# Mutating a nanobody against mycobacterial LpqH

The nanobody covered a face of β-strands and adjoining loops on the Mycobacterium lipoprotein LpqH, a surface where hydrophobic side chains lie among charged and polar ones. All structures and binding outcomes here were predicted by a computational model, and none was measured in an experiment.

Target sequence: MPASPAAAAGETKVLIGGQPQPVGPVVCETYQGKFSIQIGDPIIGVIVGLEQDGSAVHSAGLGTVDGVVLSFTEGAPGNSAKATKNGSTYQITGTATGVDNAGAQVSKTFEVDATCP

Starting nanobody: QVQLQESGGGLVQPGGSLRLSCAASGFTIGDLAMYWVRQAPEKGLEWVSTITSERGTTYYKDSVKGRFTVSRDNAKNTLYLQMNSLKPEDAAQYYCAKIGDLGDVTSEFGGNFLYRGQGTQVTVSS

In silico complex, binder last:
Amino acid sequence: MPASPAAAAGETKVLIGGQPQPVGPVVCETYQGKFSIQIGDPIIGVIVGLEQDGSAVHSAGLGTVDGVVLSFTEGAPGNSAKATKNGSTYQITGTATGVDNAGAQVSKTFEVDATCP
Amino acid sequence: QVQLQESGGGLVQPGGSLRLSCAASGFTIGDLAMYWVRQAPEKGLEWVSTITSERGTTYYKDSVKGRFTVSRDNAKNTLYLQMNSLKPEDAAQYYCAKIGDLGDVTSEFGGNFLYRGQGTQVTVSS
Repeated sequence: MPASPAAAAGETKVLIGGQPQPVGPVVCETYQGKFSIQIGDPIIGVIVGLEQDGSAVHSAGLGTVDGVVLSFTEGAPGNSAKATKNGSTYQITGTATGVDNAGAQVSKTFEVDATCP
Repeated sequence: QVQLQESGGGLVQPGGSLRLSCAASGFTIGDLAMYWVRQAPEKGLEWVSTITSERGTTYYKDSVKGRFTVSRDNAKNTLYLQMNSLKPEDAAQYYCAKIGDLGDVTSEFGGNFLYRGQGTQVTVSS
């Protein structure tokens, strides 16, 4: 999987299937020992669950794209993700899946670049 | 067991004010971001406001900035939404919310589900 260049510090970027998605405020928090990065509107935005040092990505919810709810789940078939961390800036890349209205699996690459405040 | 219970809704005239409360139990509201969301009849759920865990940084939907204020009282484990200068378009069922449990990823597709209470109704008469 080719990686995109890391975004500049402070830049927020979400790509799904190579297509830019709307972005918004970044919230980074640890709750019950689990770190998450939340971008934009919490109803339609993006959330990534990962290790704070960037060593592993556990989950991602990417919302609905072209009528398909897309997510990454560690260990699920066809799912993958990795992160890099530079200071407080993360780049997360991978492949997420969902199911379309006909019941067929959909797979799309994704990238999330965010800087924790 | 996690519970969120919203209260403080009611009937108000345009330009009036209401203060919503959200009593939380089963978790500490200061430990994670908390949200206010709302739903008008025949409309989808709409984000209203966020307050972050550590610094208490607040964010607002553009249409409510300057009129609504989110806050919390950690000693009472309670989240608040002060709503001033209410408009007919603010009428909705209001919910406080938090993200779902990230450790249950097999059923929640990465934790995008919002856990919320039963809500409290705000009606703005014209």

Numbering runs sequentially along each chain, not by an antibody scheme. Initially, the binder's CDR1 lay against target E29, Y31, Q38 and P42, its CDR2 against target P25, and its framework against the target loop from D41 to I43. CDR3 reached target K34, P42, I47, S59 and T73. Each trial mutated the running best and was compared with it.

## 1. Positions 27, 59, 110 and 112

The first trial combined F to L at position 27, Y to R at position 59, G to V at position 110 and N to I at position 112, and was predicted to be severely damaging. Binder F27 had grazed target Y31 and binder Y59 had rested on target P25, while the two CDR3 residues had no stable partner. The variant could not be placed reliably, and no single mutation could be blamed.

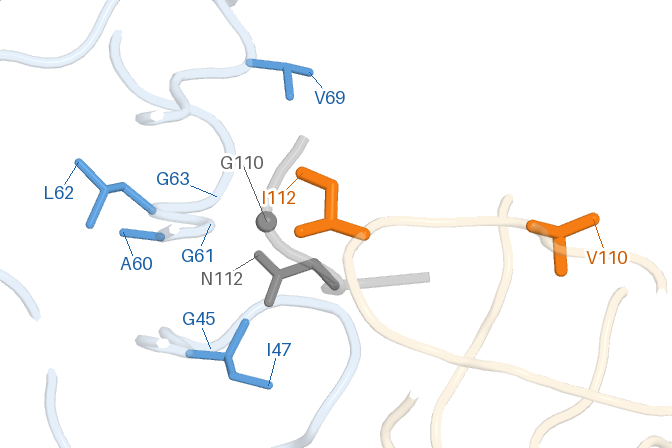
The mutations to V110 and I112 near target G45, I47 and V69, with old side chains gray, new ones orange and target residues blue. Only one of the repeated predictions is pictured each time, with dashes for its possible hydrogen bonds; some don't hold up in repeat predictions, and the text doesn't count them.

## 2. Position 103

G to M at position 103 was predicted to be tolerated, without benefit. In CDR3, the glycine had only brushed target K34, whereas methionine lay against target K34 and H58. Binder D101 also gained a salt bridge to that lysine. However, binder L102 lost target K34 and binder V105 lost target S59, so gains and losses may have cancelled. Glycine stayed.

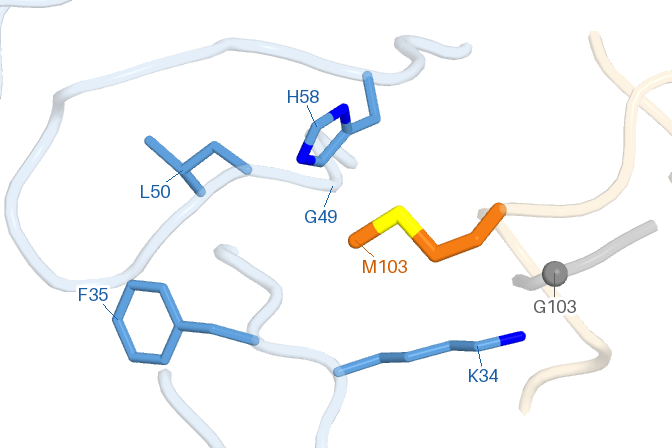
G to M at position 103, beside target K34, F35 and H58.

## 3. Position 105

V to W at position 105 was expected to help, and it entered the running best. This CDR3 valine had contacted target S59 and T73. Tryptophan instead reached target K34, G49 and H58, while binder F109 settled onto target I47, S59 and A60. A broad ring plausibly suited the space over a glycine, flanked by a histidine ring and the hydrocarbon stem of a lysine.

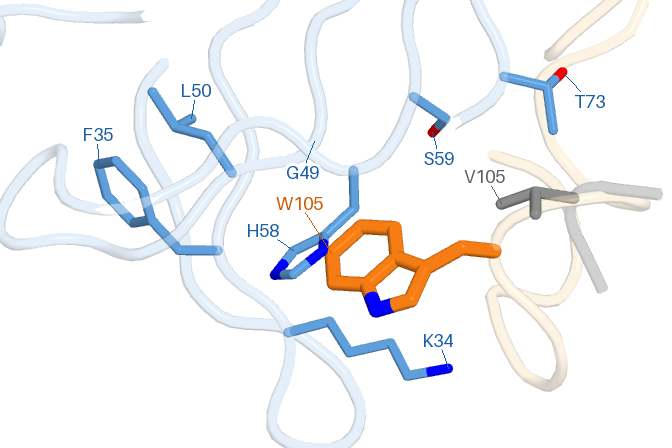
V to W at position 105, with target K34, G49, H58, S59 and T73.

## 4. Position 59

With Y to V at position 59, the nanobody was expected to be a weaker binder, so tyrosine was kept. Both versions of this CDR2 residue touched target P25, leaving the loss unexplained by contacts alone. Aromatic rings often stack well on proline, and valine may have been a poorer substitute.

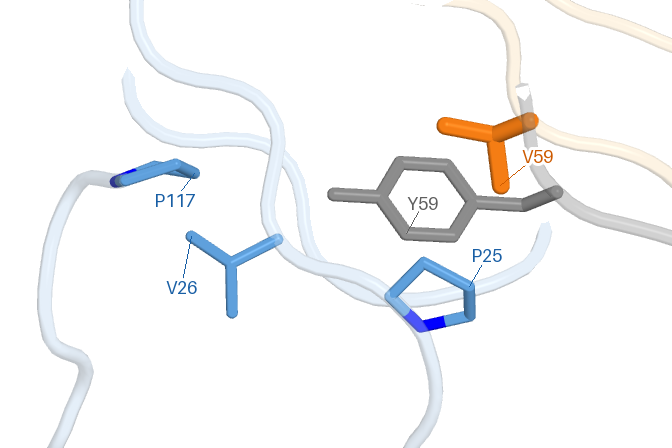
Y to V at position 59, next to target P25 and V26.

## 5. Positions 53, 102, 105 and 106

This trial made S to G at position 53, L to F at position 102, W to F at position 105 and T to N at position 106. The predicted effect was negative, and the set was dropped.

The binder shifted on the target. Its position 102 lost target K34, its position 106 lost target T73, and its smaller ring at 105 moved to target I47 and S59. Binder F109 and F113 also lost contacts, although binder T52 gained target V27. Position 53 still only skimmed target E29. The cost may have come from the overall rearrangement of CDR3.

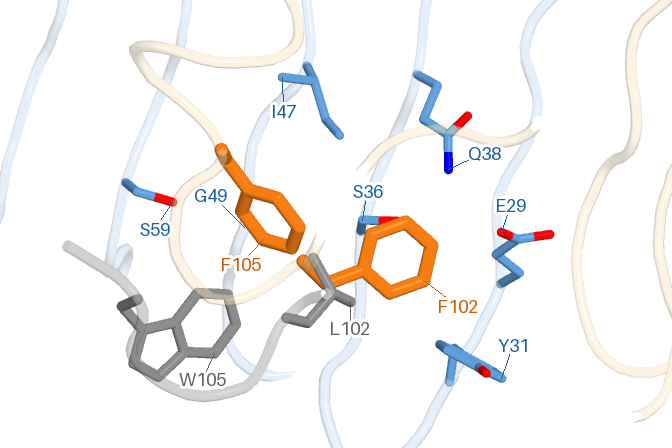
The mutations to F102 and F105 near target Y31, I47 and S59, with the old binder overlaid on the new pose.

## 6. Position 111

G to W at position 111 left predicted binding about the same and was not retained. The CDR3 glycine had made glancing contact with target V69, and tryptophan made similarly faint contact with target P42 and I43. Binder F113 meanwhile lost target P42. The added bulk apparently found little to rest against.

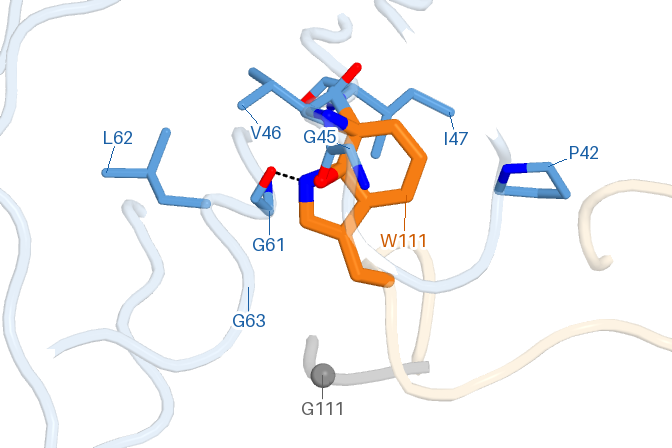
G to W at position 111 near target P42, G45 and I47, with the old binder overlaid on the new pose.

## 7. Positions 32 and 102

Pairing L to N at position 32 with L to F at position 102 made the design far less likely to bind, by the model. The leucines had contacted target Y31 and K34, respectively, and the variant had no trustworthy placement. A polar asparagine in CDR1 may have suited the target's tyrosine ring poorly, but the pair did not isolate that effect.

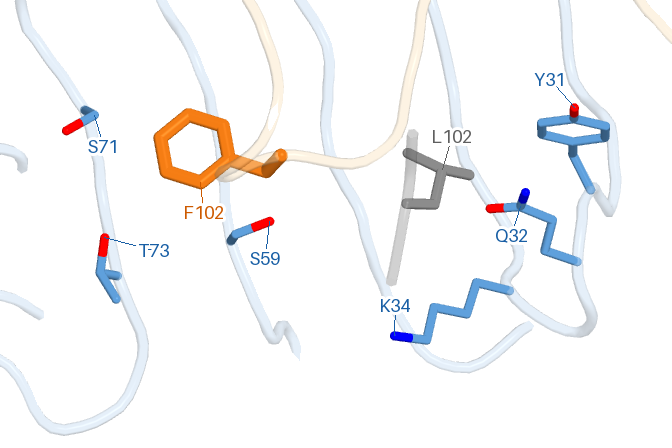
L to F at position 102 near target Y31, Q32 and K34, with the variant superimposed on the earlier pose.

## 8. Positions 35 and 104

Y to T at position 35, together with D to Y at position 104, was expected to hurt badly. Binder Y35 had hydrogen-bonded to target Q38 and leaned on target P42, whereas D104 in CDR3 had no consistent contact. Threonine was probably too short to do both jobs, though the model gave no dependable complex in which to check this.

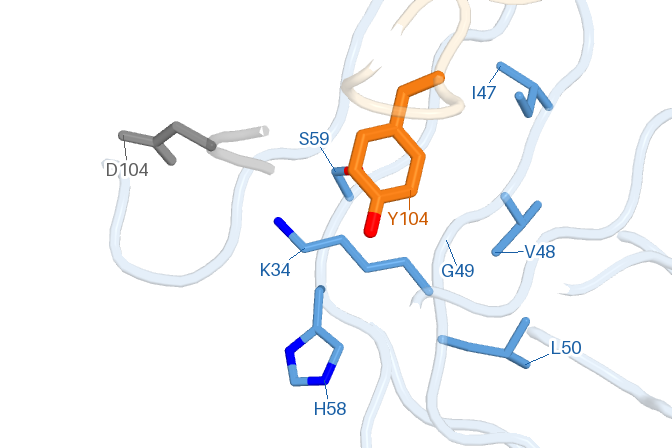
D to Y at position 104 near target K34, G49 and H58, with the variant superimposed on the earlier pose.

## 9. Position 113

F to R at position 113 was predicted to be advantageous and was carried forward. The CDR3 phenylalanine had lain against target P42, G45 and I47. Arginine hydrogen-bonded to the backbone of target P42 and G45 while touching target I43 and I47. Its guanidinium group can donate hydrogen bonds to exposed carbonyls, which phenylalanine cannot. That seemingly outweighed binder L114 losing target P42.

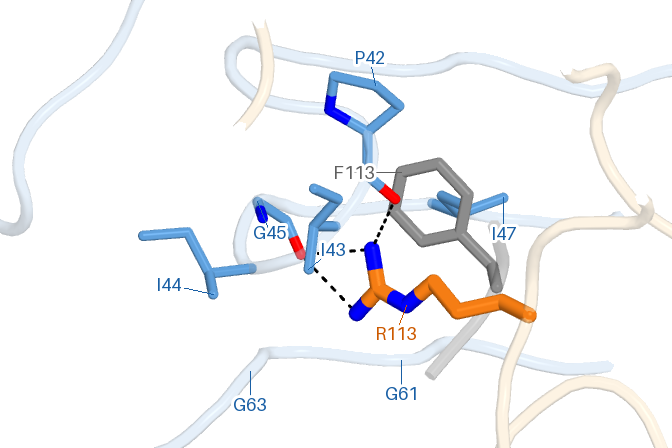
F to R at position 113, alongside target P42, I43, G45 and I47.

## 10. Position 99

For I to V at position 99, the predicted effect was negative, and isoleucine remained. This CDR3 residue had spanned target Q38 and I47, but valine, one carbon smaller, reached only the latter. The site appeared to reward a side chain that filled the gap.

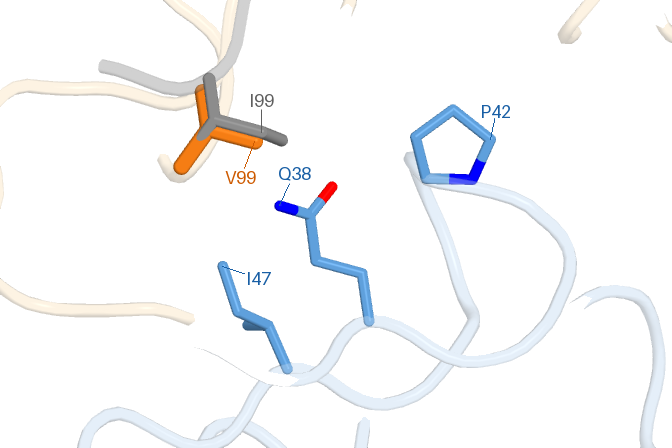
I to V at position 99, facing target Q38, P42 and I47.

## 11. Positions 59 and 113

Y to I at position 59 plus R to F at position 113 gave a design expected to be a weaker binder. Isoleucine still met target P25, and phenylalanine touched target P42 without arginine's hydrogen bonds. A new backbone hydrogen bond from binder G103 to target K34 and the return of binder L114 to target P42 did not compensate. Given trials 4 and 9, either mutation could have contributed, and neither was kept.

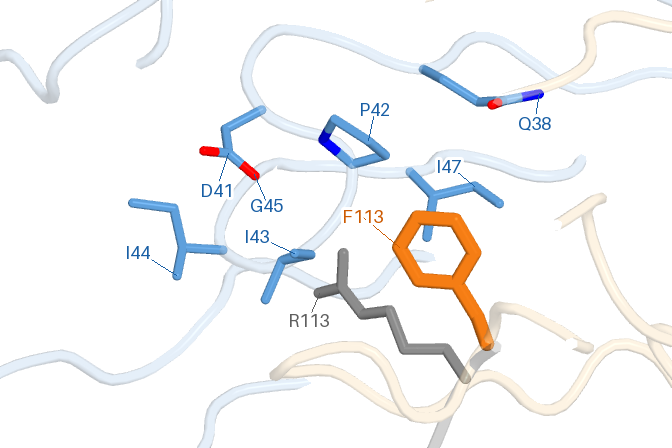
R to F at position 113, near target P42, I43 and G45.

## 12. Positions 99 and 102

After I to F at position 99 and L to F at position 102, the model rated the nanobody more likely to bind, making it the running best. Binder F99 kept target Q38 and I47 and added P42. Binder F102 kept target K34 and added G49 and H58, and binder L114 regained target P42.

Both rings seemed to fill more of the interface, though their contributions could not be separated. F102 had also appeared in trials 5 and 7, a reminder that an unfavorable combination says little about each member.

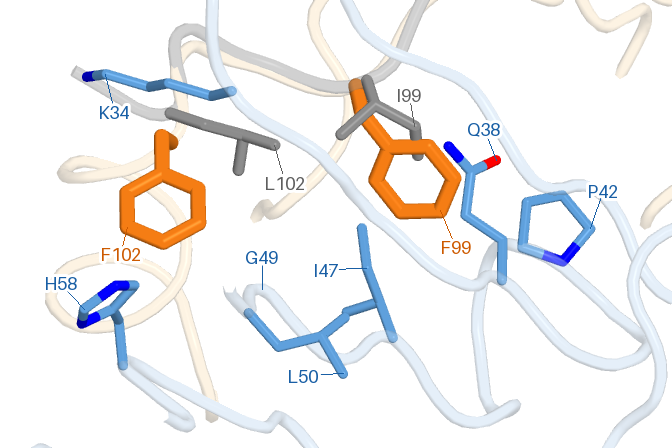
The mutations to F99 and F102, with target K34, Q38, P42, I47 and H58.

## 13. Positions 32, 103, 109 and 113

L to D at position 32, G to I at position 103, F to L at position 109 and R to K at position 113 were together predicted to be highly damaging. No credible pose emerged. Binder G103 and F109 had made only marginal contacts, so likelier causes were the charge introduced beside target Y31 and the removal of the arginine that held the target's backbone.

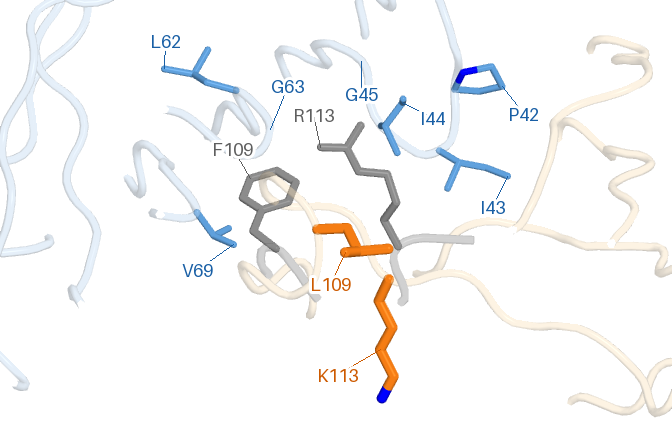
The mutations to L109 and K113, near target P42, G45 and V69.

## 14. Position 113

On its own, R to K at position 113 was expected to hurt greatly, so arginine stayed. The hydrogen bonds to target P42 and G45 vanished, lysine found no lasting contact, and the pose shifted, with binder N112 now bonding to the backbone of target G45. Positive charge was evidently insufficient. Arginine's flat, branched tip could probably bridge carbonyls that lysine's single amino group could not.

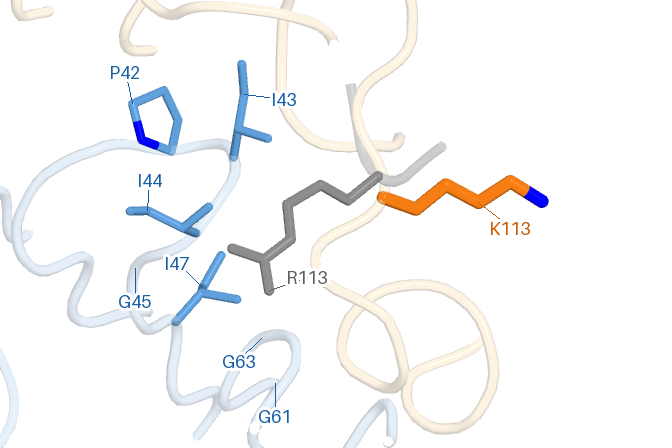
R to K at position 113, beside target P42, I43 and G45.

## 15. Positions 53, 55, 102 and 103

Next came S to T at position 53, R to N at position 55, F to L at position 102 and G to N at position 103. By the model, this variant was less likely to bind, and it was discarded.

Binder L102 touched only target I47, where the ring had covered target K34, G49 and H58. The other mutated positions made little or no contact before or after. Elsewhere, binder R113 and L114 gained target I43, but binder W47 lost target D41 and binder W105 lost target G49. Removing the ring was a plausible but unproven cause.

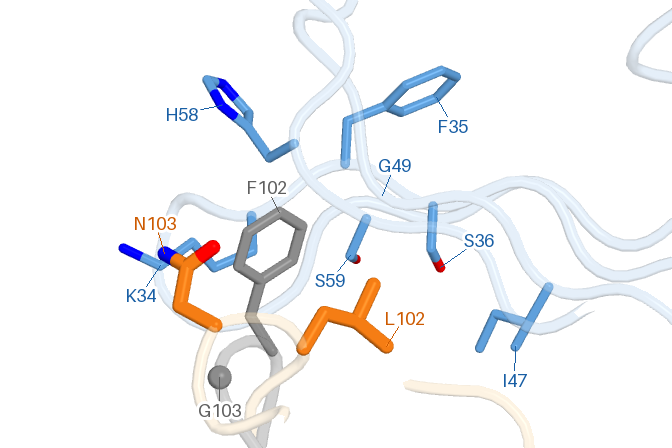
The mutations to L102 and N103, with target K34, I47, G49 and H58.

## 16. Positions 32, 53, 103 and 112

With L to I at position 32, S to G at position 53, G to Y at position 103 and N to A at position 112, the design was expected to be a stronger binder. All four entered the running best.

Where glycine had brushed target K34, binder Y103 nestled against target K34, G49, L50 and H58 and hydrogen-bonded to the backbone of target F35 and L50. Unlike the methionine of trial 2, tyrosine offered a hydroxyl as well as bulk. Binder G53 turned a faint contact with target E29 into a backbone hydrogen bond, binder I32 kept target Y31, and position 112 remained unengaged.

Binder D101 also gained packing and a salt bridge with target K34, and binder F102 reached target F35, while binder W105 gave up target G49. The tyrosine made the most visible change, but it was never tested alone.

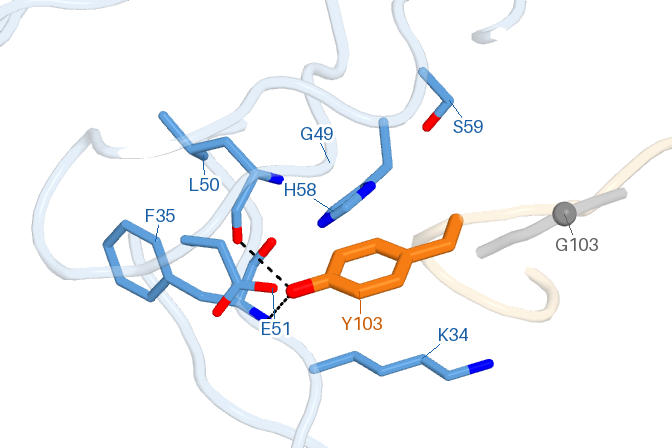
G to Y at position 103 among target K34, F35, L50 and H58, with the old binder overlaid on the new pose.

## 17. Position 99

F to N at position 99 had a strongly negative predicted effect. Asparagine hydrogen-bonded to target Q38 but lost the ring's packing on target Q38, P42 and I47. Binder D101, F102 and Y103 also lost packing on target K34, F35 and L50, respectively, suggesting that the phenylalanine had braced that stretch of CDR3.

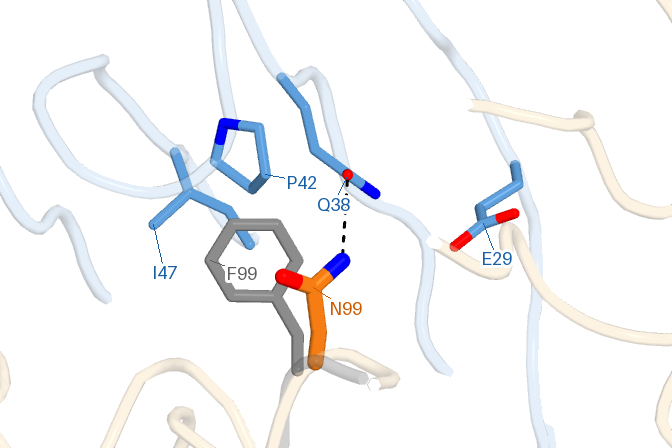
F to N at position 99, opposite target Q38, P42 and I47.

## What the predictions favor on LpqH

The overall best design came from trial 16 and was expected to be a far stronger binder than the start, with a confidently modelled interface. Its new residues were I32, G53, F99, F102, Y103, W105, A112 and R113.

Final nanobody: QVQLQESGGGLVQPGGSLRLSCAASGFTIGDIAMYWVRQAPEKGLEWVSTITGERGTTYYKDSVKGRFTVSRDNAKNTLYLQMNSLKPEDAAQYYCAKFGDFYDWTSEFGGARLYRGQGTQVTVSS

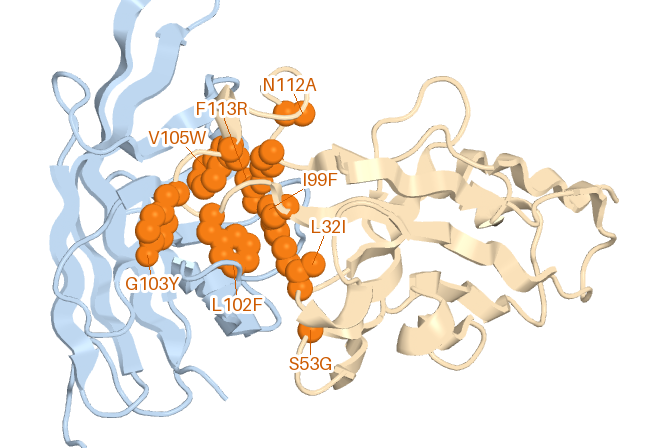
The final complex, with LpqH pale blue, the nanobody pale orange and side chains that differ from the start as orange spheres.

Single mutations gave the clearest evidence. The predictions favored arginine at binder position 113 for the backbone of target P42 and G45, a large hydrophobic residue at 99 over target Q38 and I47, and tyrosine at 59 against target P25. They also favored tryptophan at 105, which ended up on target I47, S59, A60 and G61.

Combined mutations supported aromatic residues at binder positions 102 and 103, which surrounded target K34 together with the acidic binder D101. They also pointed to keeping position 32 hydrophobic and position 35 a tyrosine. Framework V37, L45 and W47 covered the target loop from D41 to I43 but were never varied.

The changes to avoid, by the model, were lysine at 113, smaller or polar residues at 99, and valine at 59. Added bulk alone brought no predicted gain, as methionine at 103 and tryptophan at 111 showed.